Q: The target is an ATPase from Streptomyces.

Target sequence: MTDHTQQPVTITSFGYGHAPAPEATAVYDVRAHFRDPHVDPALRHQTAESPDVFATVMNTPGVAALVDCIVHTVFSYRAGPTPAPITIAIGCVGGRHRSAAIAIRVAQILAGAQMPATLEHRDIARPVIARPETSTGDTAPATAAGGR

Starting binder: NLSEKAKEILRSIMRFIIEEGISESLARRFLEYLFKNSGIDEKTYEKLLKAIKKGYKSDKKEIIEVFKKFLKQ

Predicted starting complex, target first:
């Protein structure tokens, strides 16, 4: 089996509301299915590096199973006969909560298996995305009409 | 006897099973990685794999008891 220096793994979190998904071996869109309707407004201005935000995301039904699937995806690519960089991108609207927490957890699990990954948070320090008064932007962000 | 790297990975698998509650499929994948990358023999691998499969069906503490025996060698 090849070591990490021949097949580097990068886990990137991002926000669709800030920019399109980065190029990656696999992209996981977590906008629509994992929104918690009871999100504490105080958490809105924190990031997934906060224990409260992290726990809220991890307790969302289906998220632990998704984390499991993402880790298996990395192992599957690693098992392939041809070494290449493995890049996993995980996106929510703002890149501060759901995608960042999931990326942190995936990286923790990989490190425990002695397969450390570079963890990148593209948008975690970006401002909270302002919403129009009637907008449901969490479910329909992005500039799909303006994208290439 | 297991190498120190192999013991470290085994401890990590135990921690994830007890403290973090990973799935059986992840636990088996971690063990497979250990087998392929840390040089444990096939007999040891098969014993640890059997323990994971049985413990997830019944009592995860049984997994830990088997793993601890290998860590003490």
């Amino acid at each position: 089996m090849t070591d990490h220096t021949q097949q580097p793994v990068t886990i990137t979190s991002f926000g669709y509301g800030h920019a399109p998904a980065p190029e990656a071996t696999a992209v996981y869109d977590v906008r629509a299915h994992f929104r918690d309707p009871h999100v504490d407004p105080a958490l809105r201005h924190q990031t997934a590096e906060s224990p409260d935000v992290f726990a809220t995301v991890m307790n969302t039904p289906g998220v632990a199973a998704l984390v499991d699937c993402i880790v298996h995806t990395v192992f599957s690519y690693r098992a392939g006969p041809t070494p290449a960089p493995i890049t996993i991108a995980i996106g929510c609207v703002g890149g501060r909560h759901r995608s960042a927490a999931i990326a942190i957890r995936v990286a923790q699990i990989l490190a425990g298996a002695q397969m450390p990954a570079t963890l990148e948070h593209r948008d975690i320090a970006r401002p909270v995305i302002a919403r129009p008064e009637t907008s449901t932007g969490d479910t329909a962000p992005a500039t799909a009409a303006g994208g290439r | 006897n297991l190498s120190e790297k192999a013991k470290e990975i085994l401890r990590s698998i135990m921690r994830f099973i007890i403290e973090e509650g990973i799935s059986e499929s992840l636990a088996r994948r971690f063990l497979e990685y250990l087998f392929k990358n840390s040089g444990i023999d096939e007999k040891t691998y098969e014993k640890l794999l059997k323990a994971i499969k049985k413990g997830y069906k019944s009592d995860k503490k049984e997994i830990i008891e088997v793993f601890k025996k290998f860590l003490k060698q």

A: Every structure and outcome here is a computed prediction; none is an experimental measurement.

Q: The starting binder has no reliable pose, so its S12, in helix 1, has no assignable contacts. Does S12→R favour predicted binding or disfavour it?

A: Disfavours it. The pose remains uncertain, so contacts cannot say why. S12 stays.

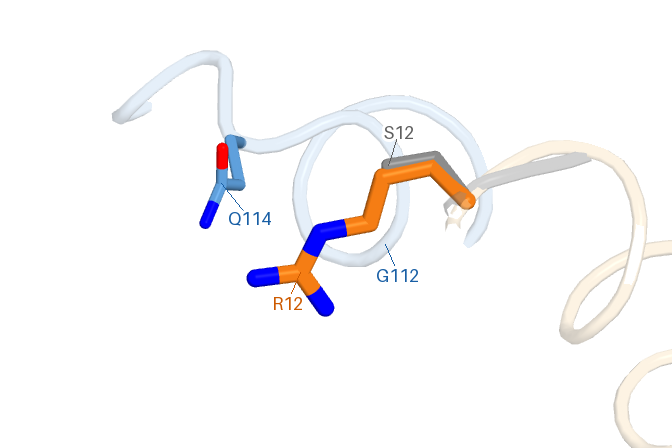
S12→R near target G112 and Q114, with the old binder laid onto the new pose; the old side chain is gray, the new orange and target residues blue. Only one of the repeated predictions is pictured each time, with dashes for its possible hydrogen bonds; a bond that most other predictions lack is treated as absent in the text.

Q: The binder's F30, in helix 2, likewise has no known partners. Up, down, or flat: predicted binding after F30→I?

A: Up. A credible pose appears, with I30 against the target's F75 and A113. Isoleucine may fit this hydrophobic patch better than a bulky ring. This variant becomes the current lead.

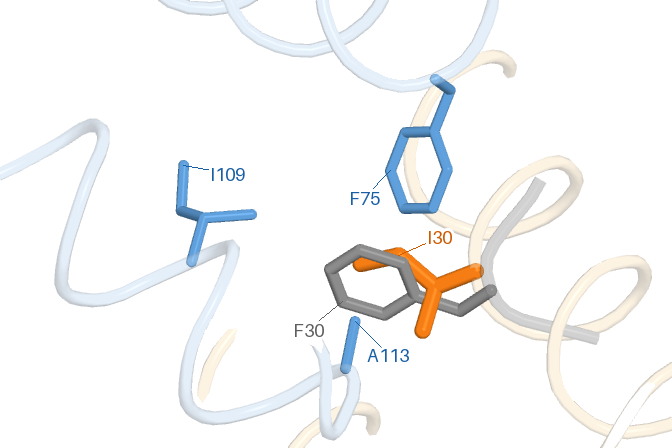
F30→I with target F75, I109 and A113.

Q: F16, in helix 1, rests on the target's I109 and G112. F16→H: keep or toss, going by the prediction?

A: Toss; modelled binding worsens. H16 touches I109 but loses G112. A polar ring probably suits this nonpolar surface poorly.

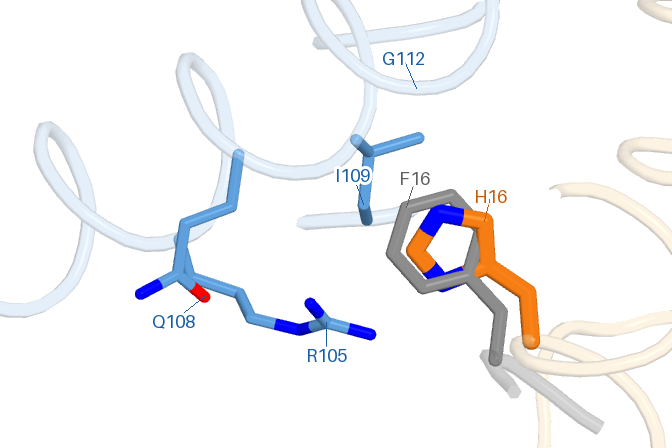
F16→H with target R105, Q108, I109 and G112.

Q: In helix 1, E8 hydrogen-bonds to target Q114, and E20 packs and forms a salt bridge with target R105. Is my colleague right that E8→I with E20→V is predicted to bind more poorly than the current lead?

A: Yes, far more poorly, and the pose becomes unreliable. Neither replacement can make those polar bonds, though the blame cannot be divided. Both glutamates stay.

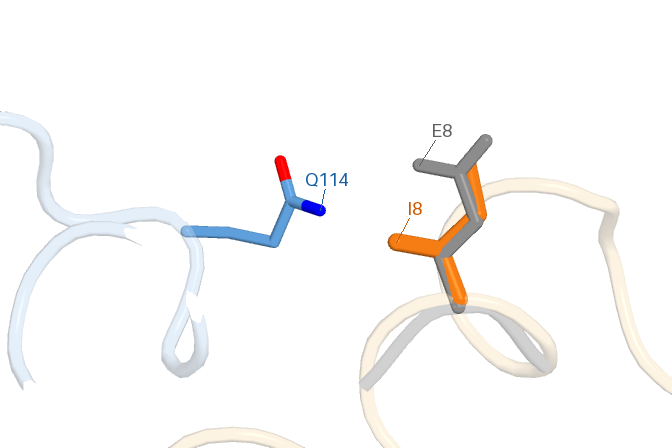
E8→I near target Q114, with the variant laid onto the earlier design's pose.

Q: Would E8→L alone, replacing that hydrogen-bond partner of target Q114, be expected to bind weaker or stronger?

A: Probably neither; roughly equal. L8 leans on Q114 instead, so the hydrogen bond seems dispensable. That casts suspicion on E20→V in the previous pair, although isoleucine may behave differently from leucine. E8 remains.

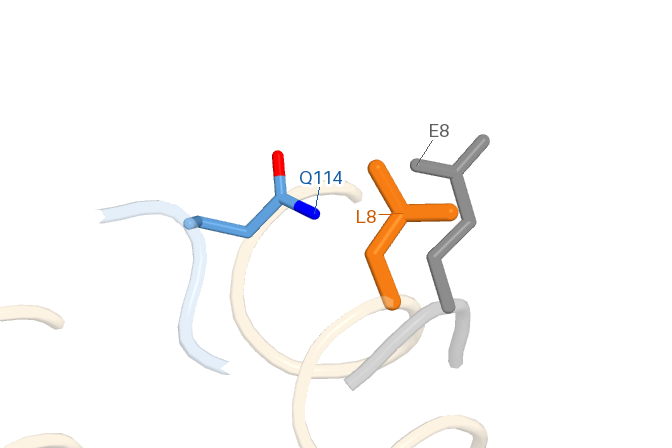
E8→L with target Q114.

Q: I64, in helix 4, makes no lasting contact with the target. Does I64→V favour modelled binding or disfavour it?

A: Favours it, and this becomes the current lead. V64 also stays off the target, so contacts don't explain the gain; the binder's own packing may be involved.

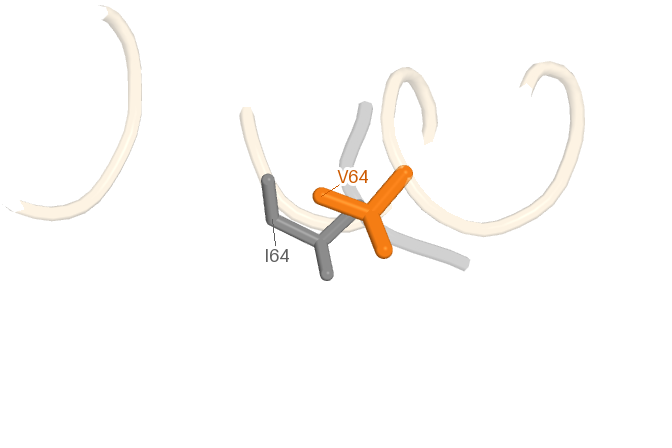
I64→V, with no target residue close enough to draw.

Q: I9, in helix 1, lies against target A113 and Q114, while S23, in a loop, hydrogen-bonds to target D68. Up, down, or flat: computed binding after I9→Y with S23→H?

A: Sharply down, with no dependable pose, so both are dropped. Tyrosine may crowd the target, or histidine may fail to replace serine's short hydroxyl beside the aspartate.

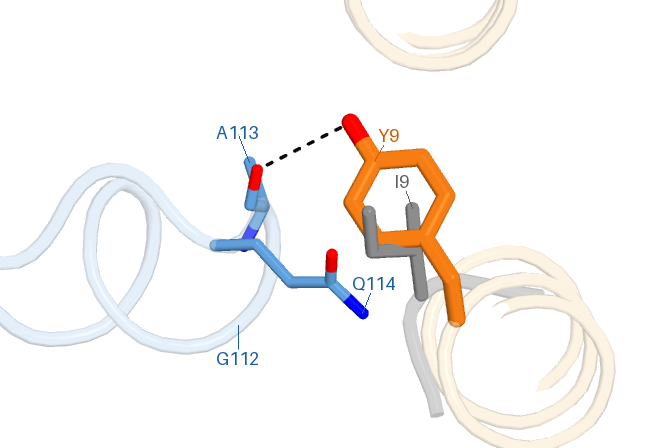
I9→Y with target G112, A113 and Q114.

Q: A6, in helix 1, has no consistent target partner, and E20 pairs with target R105. A6→V with E20→Y: keep or toss?

A: Keep both; predicted binding improves. Y20 packs against the target's R105 and I109, while V6 stays off the target. The binder's S23 adds a backbone hydrogen bond to D68, and its I9 loses A113. A broad ring lying along arginine and isoleucine could outweigh the lost salt bridge, but neither mutation is tested alone.

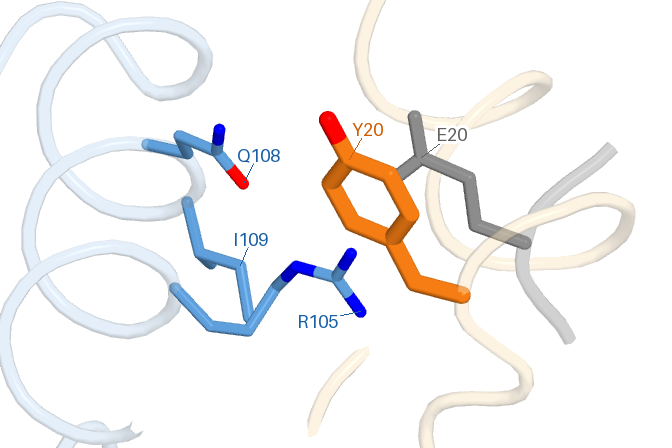
E20→Y with target R105, Q108 and I109.

Q: F16 still covers target I109 and G112. Is it true that F16→V is expected to bind more poorly than the current lead?

A: No, it is predicted to bind more strongly, and takes over as the current lead. V16 keeps both partners. The binder's I22 now reaches target I109 and its L34 reaches target Q114, which its K5 leaves. A smaller side chain that, unlike histidine, remains nonpolar may let the helices settle closer.

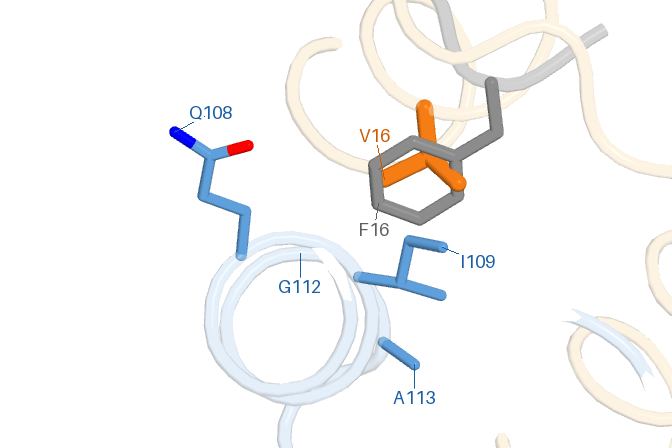
F16→V with target Q108, I109, G112 and A113.

Q: Y20 now spans target R105, Q108 and I109, and L34, in helix 2, touches target Q114. Would Y20→L with L34→K bind weaker or stronger in the model?

A: Weaker, most likely, so neither is kept. L20 holds Q108 and I109 but misses R105, and the binder's V16 slips off I109. K34 hydrogen-bonds to the backbone of target A113, which apparently doesn't repay the lost packing. Either mutation could be responsible.

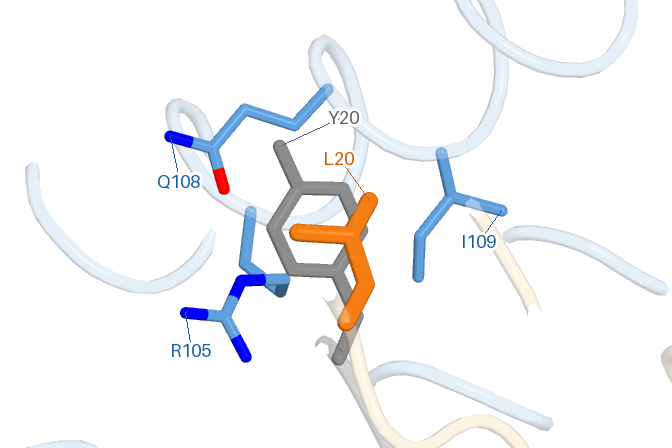
Y20→L with target R105, Q108 and I109.

Q: Beside Y20 and its partners, the loop residue I22 sits on target I109. Does Y20→V with I22→M favour predicted binding or disfavour it?

A: Strongly disfavours it, so the pair is discarded. V20 retains the target's R105 and I109 but not Q108, and M22 only grazes its D68 and I109. The binder's Y33 gains a hydrogen bond to target R78, yet thinner coverage around I109 plausibly matters more. The two mutations' shares are unknown.

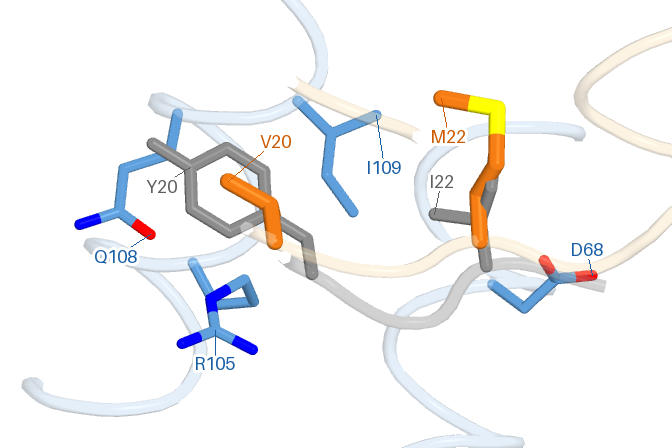
Y20→V and I22→M with target D68, R105, Q108 and I109.

Q: I9 now contacts only Q114 on the target. Up, down, or flat: expected binding after I9→L?

A: Down, so I9 stays. L9 touches the same residue, leaving the drop unexplained by contacts. The different branching may fit less snugly.

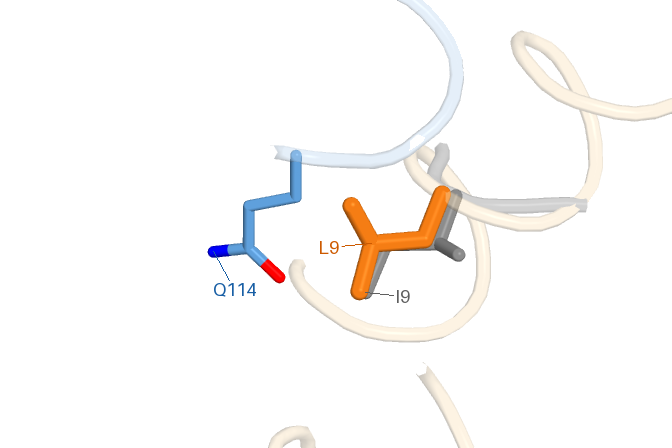
I9→L with target Q114.

Q: R29, in helix 2, lies along the target's H72 and F75. R29→H: keep or toss?

A: Toss; computed binding worsens. H29 keeps both partners and even hydrogen-bonds to H72, so the contacts give no clear reason. Arginine's long, positively charged side chain may lie better across these rings.

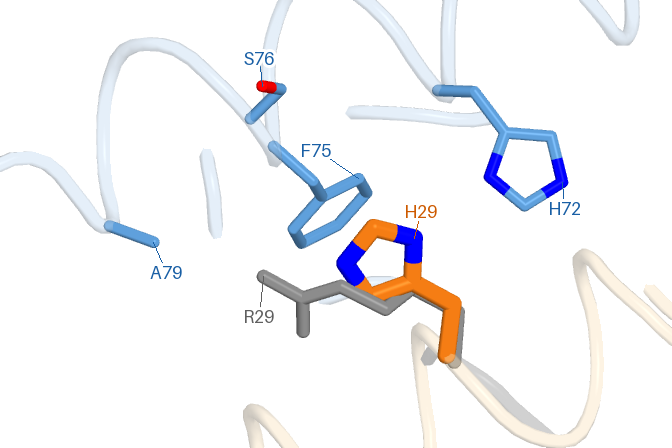
R29→H with target H72, F75, S76 and A79.

Q: S12 now rests against target G112. Is my colleague right to expect poorer binding from S12→N?

A: No, predicted binding is comparable, and S12 is retained. N12 also meets G112. This spot seems to accept a modest polar residue, whereas the long arginine fared worse in the starting design.

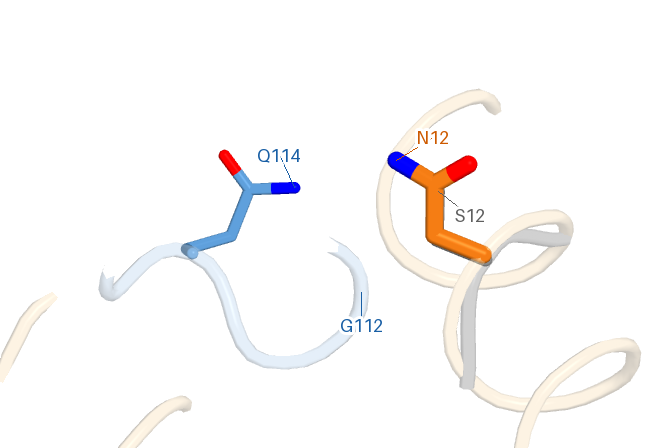
S12→N with target G112 and Q114.

Q: L26, in helix 2, nestles among target D68, V71 and H72. Would L26→F be predicted to bind weaker or stronger?

A: Much weaker, most likely, so L26 stays. F26 keeps V71 and H72, leaves D68, and reaches the target's F75 and I109. Meanwhile the binder's R29 loses H72 and its I30 loses F75. The ring probably overfills the site and pushes its neighbours off their partners.

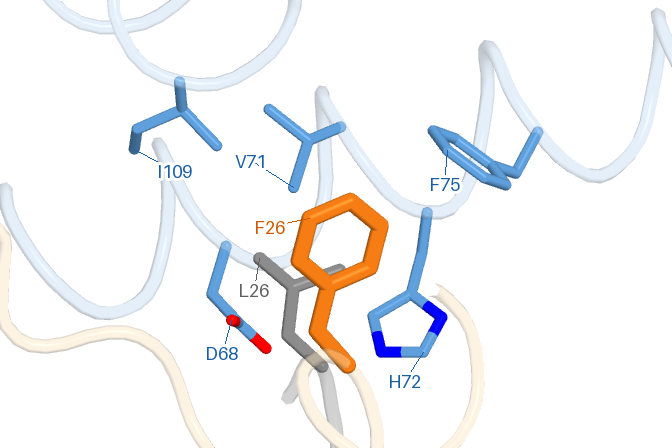
L26→F with target D68, V71, H72, F75 and I109.

Q: R28, also in helix 2, has no stable contact with the target. Does R28→I favour modelled binding or disfavour it?

A: Neither, it seems. I28 doesn't engage the target either, so the position presumably faces away. R28 is left in place.

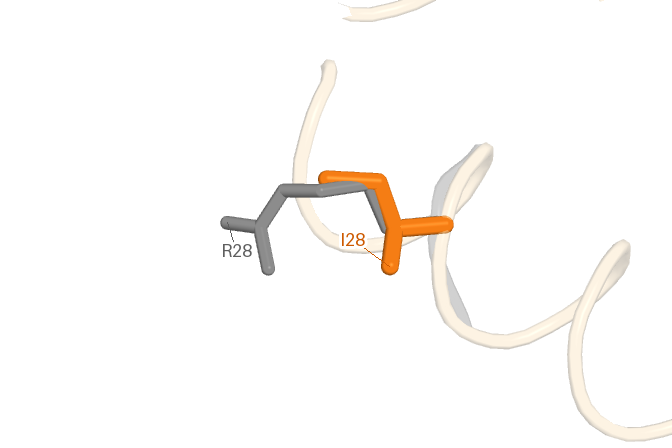
R28→I, with no target residue near enough to draw.

Q: Which design comes out best overall?

A: The one carrying A6→V, F16→V, E20→Y, F30→I and I64→V. It is predicted to bind far better than the start, with a confidently modelled interface.

Final binder: NLSEKVKEILRSIMRVIIEYGISESLARRILEYLFKNSGIDEKTYEKLLKAIKKGYKSDKKEIVEVFKKFLKQ

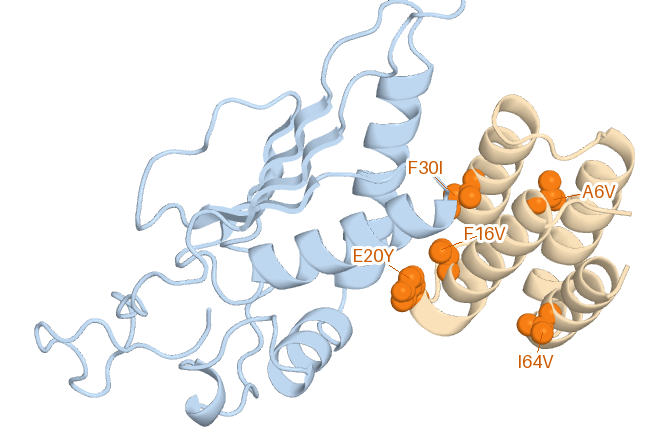
The whole final complex, with the target pale blue, the binder pale orange and side chains that differ from the start as orange spheres.

Q: What does this target want from a binder?

A: The predictions favour two helices and their connecting loop laid over a largely nonpolar helical surface. On binder helix 1, they prefer isoleucine at 9 against target Q114, serine or asparagine at 12 against G112, and compact, nonpolar valine at 16 over I109 and G112. The best design also spreads tyrosine at 20 across target R105, Q108 and I109, though that choice is never isolated.

In the binder's loop, I22 packs on target I109 and S23 hydrogen-bonds to target D68; both are changed only in pairs, which fare much worse. On helix 2, the predictions favour leucine at 26 among the target's D68, V71 and H72, arginine at 29 along H72 and F75, and isoleucine at 30 on F75 and A113. The binder's S25 adds a hydrogen bond to target H72, its Y33 packs on F75 and M115, and its L34 meets Q114.

The predictions argue against phenylalanine at binder positions 16, 26 and 30, histidine at 16 and 29, leucine at 9, and probably arginine at 12. Throughout, they seem to reward a well-sized side chain more than an extra hydrogen bond.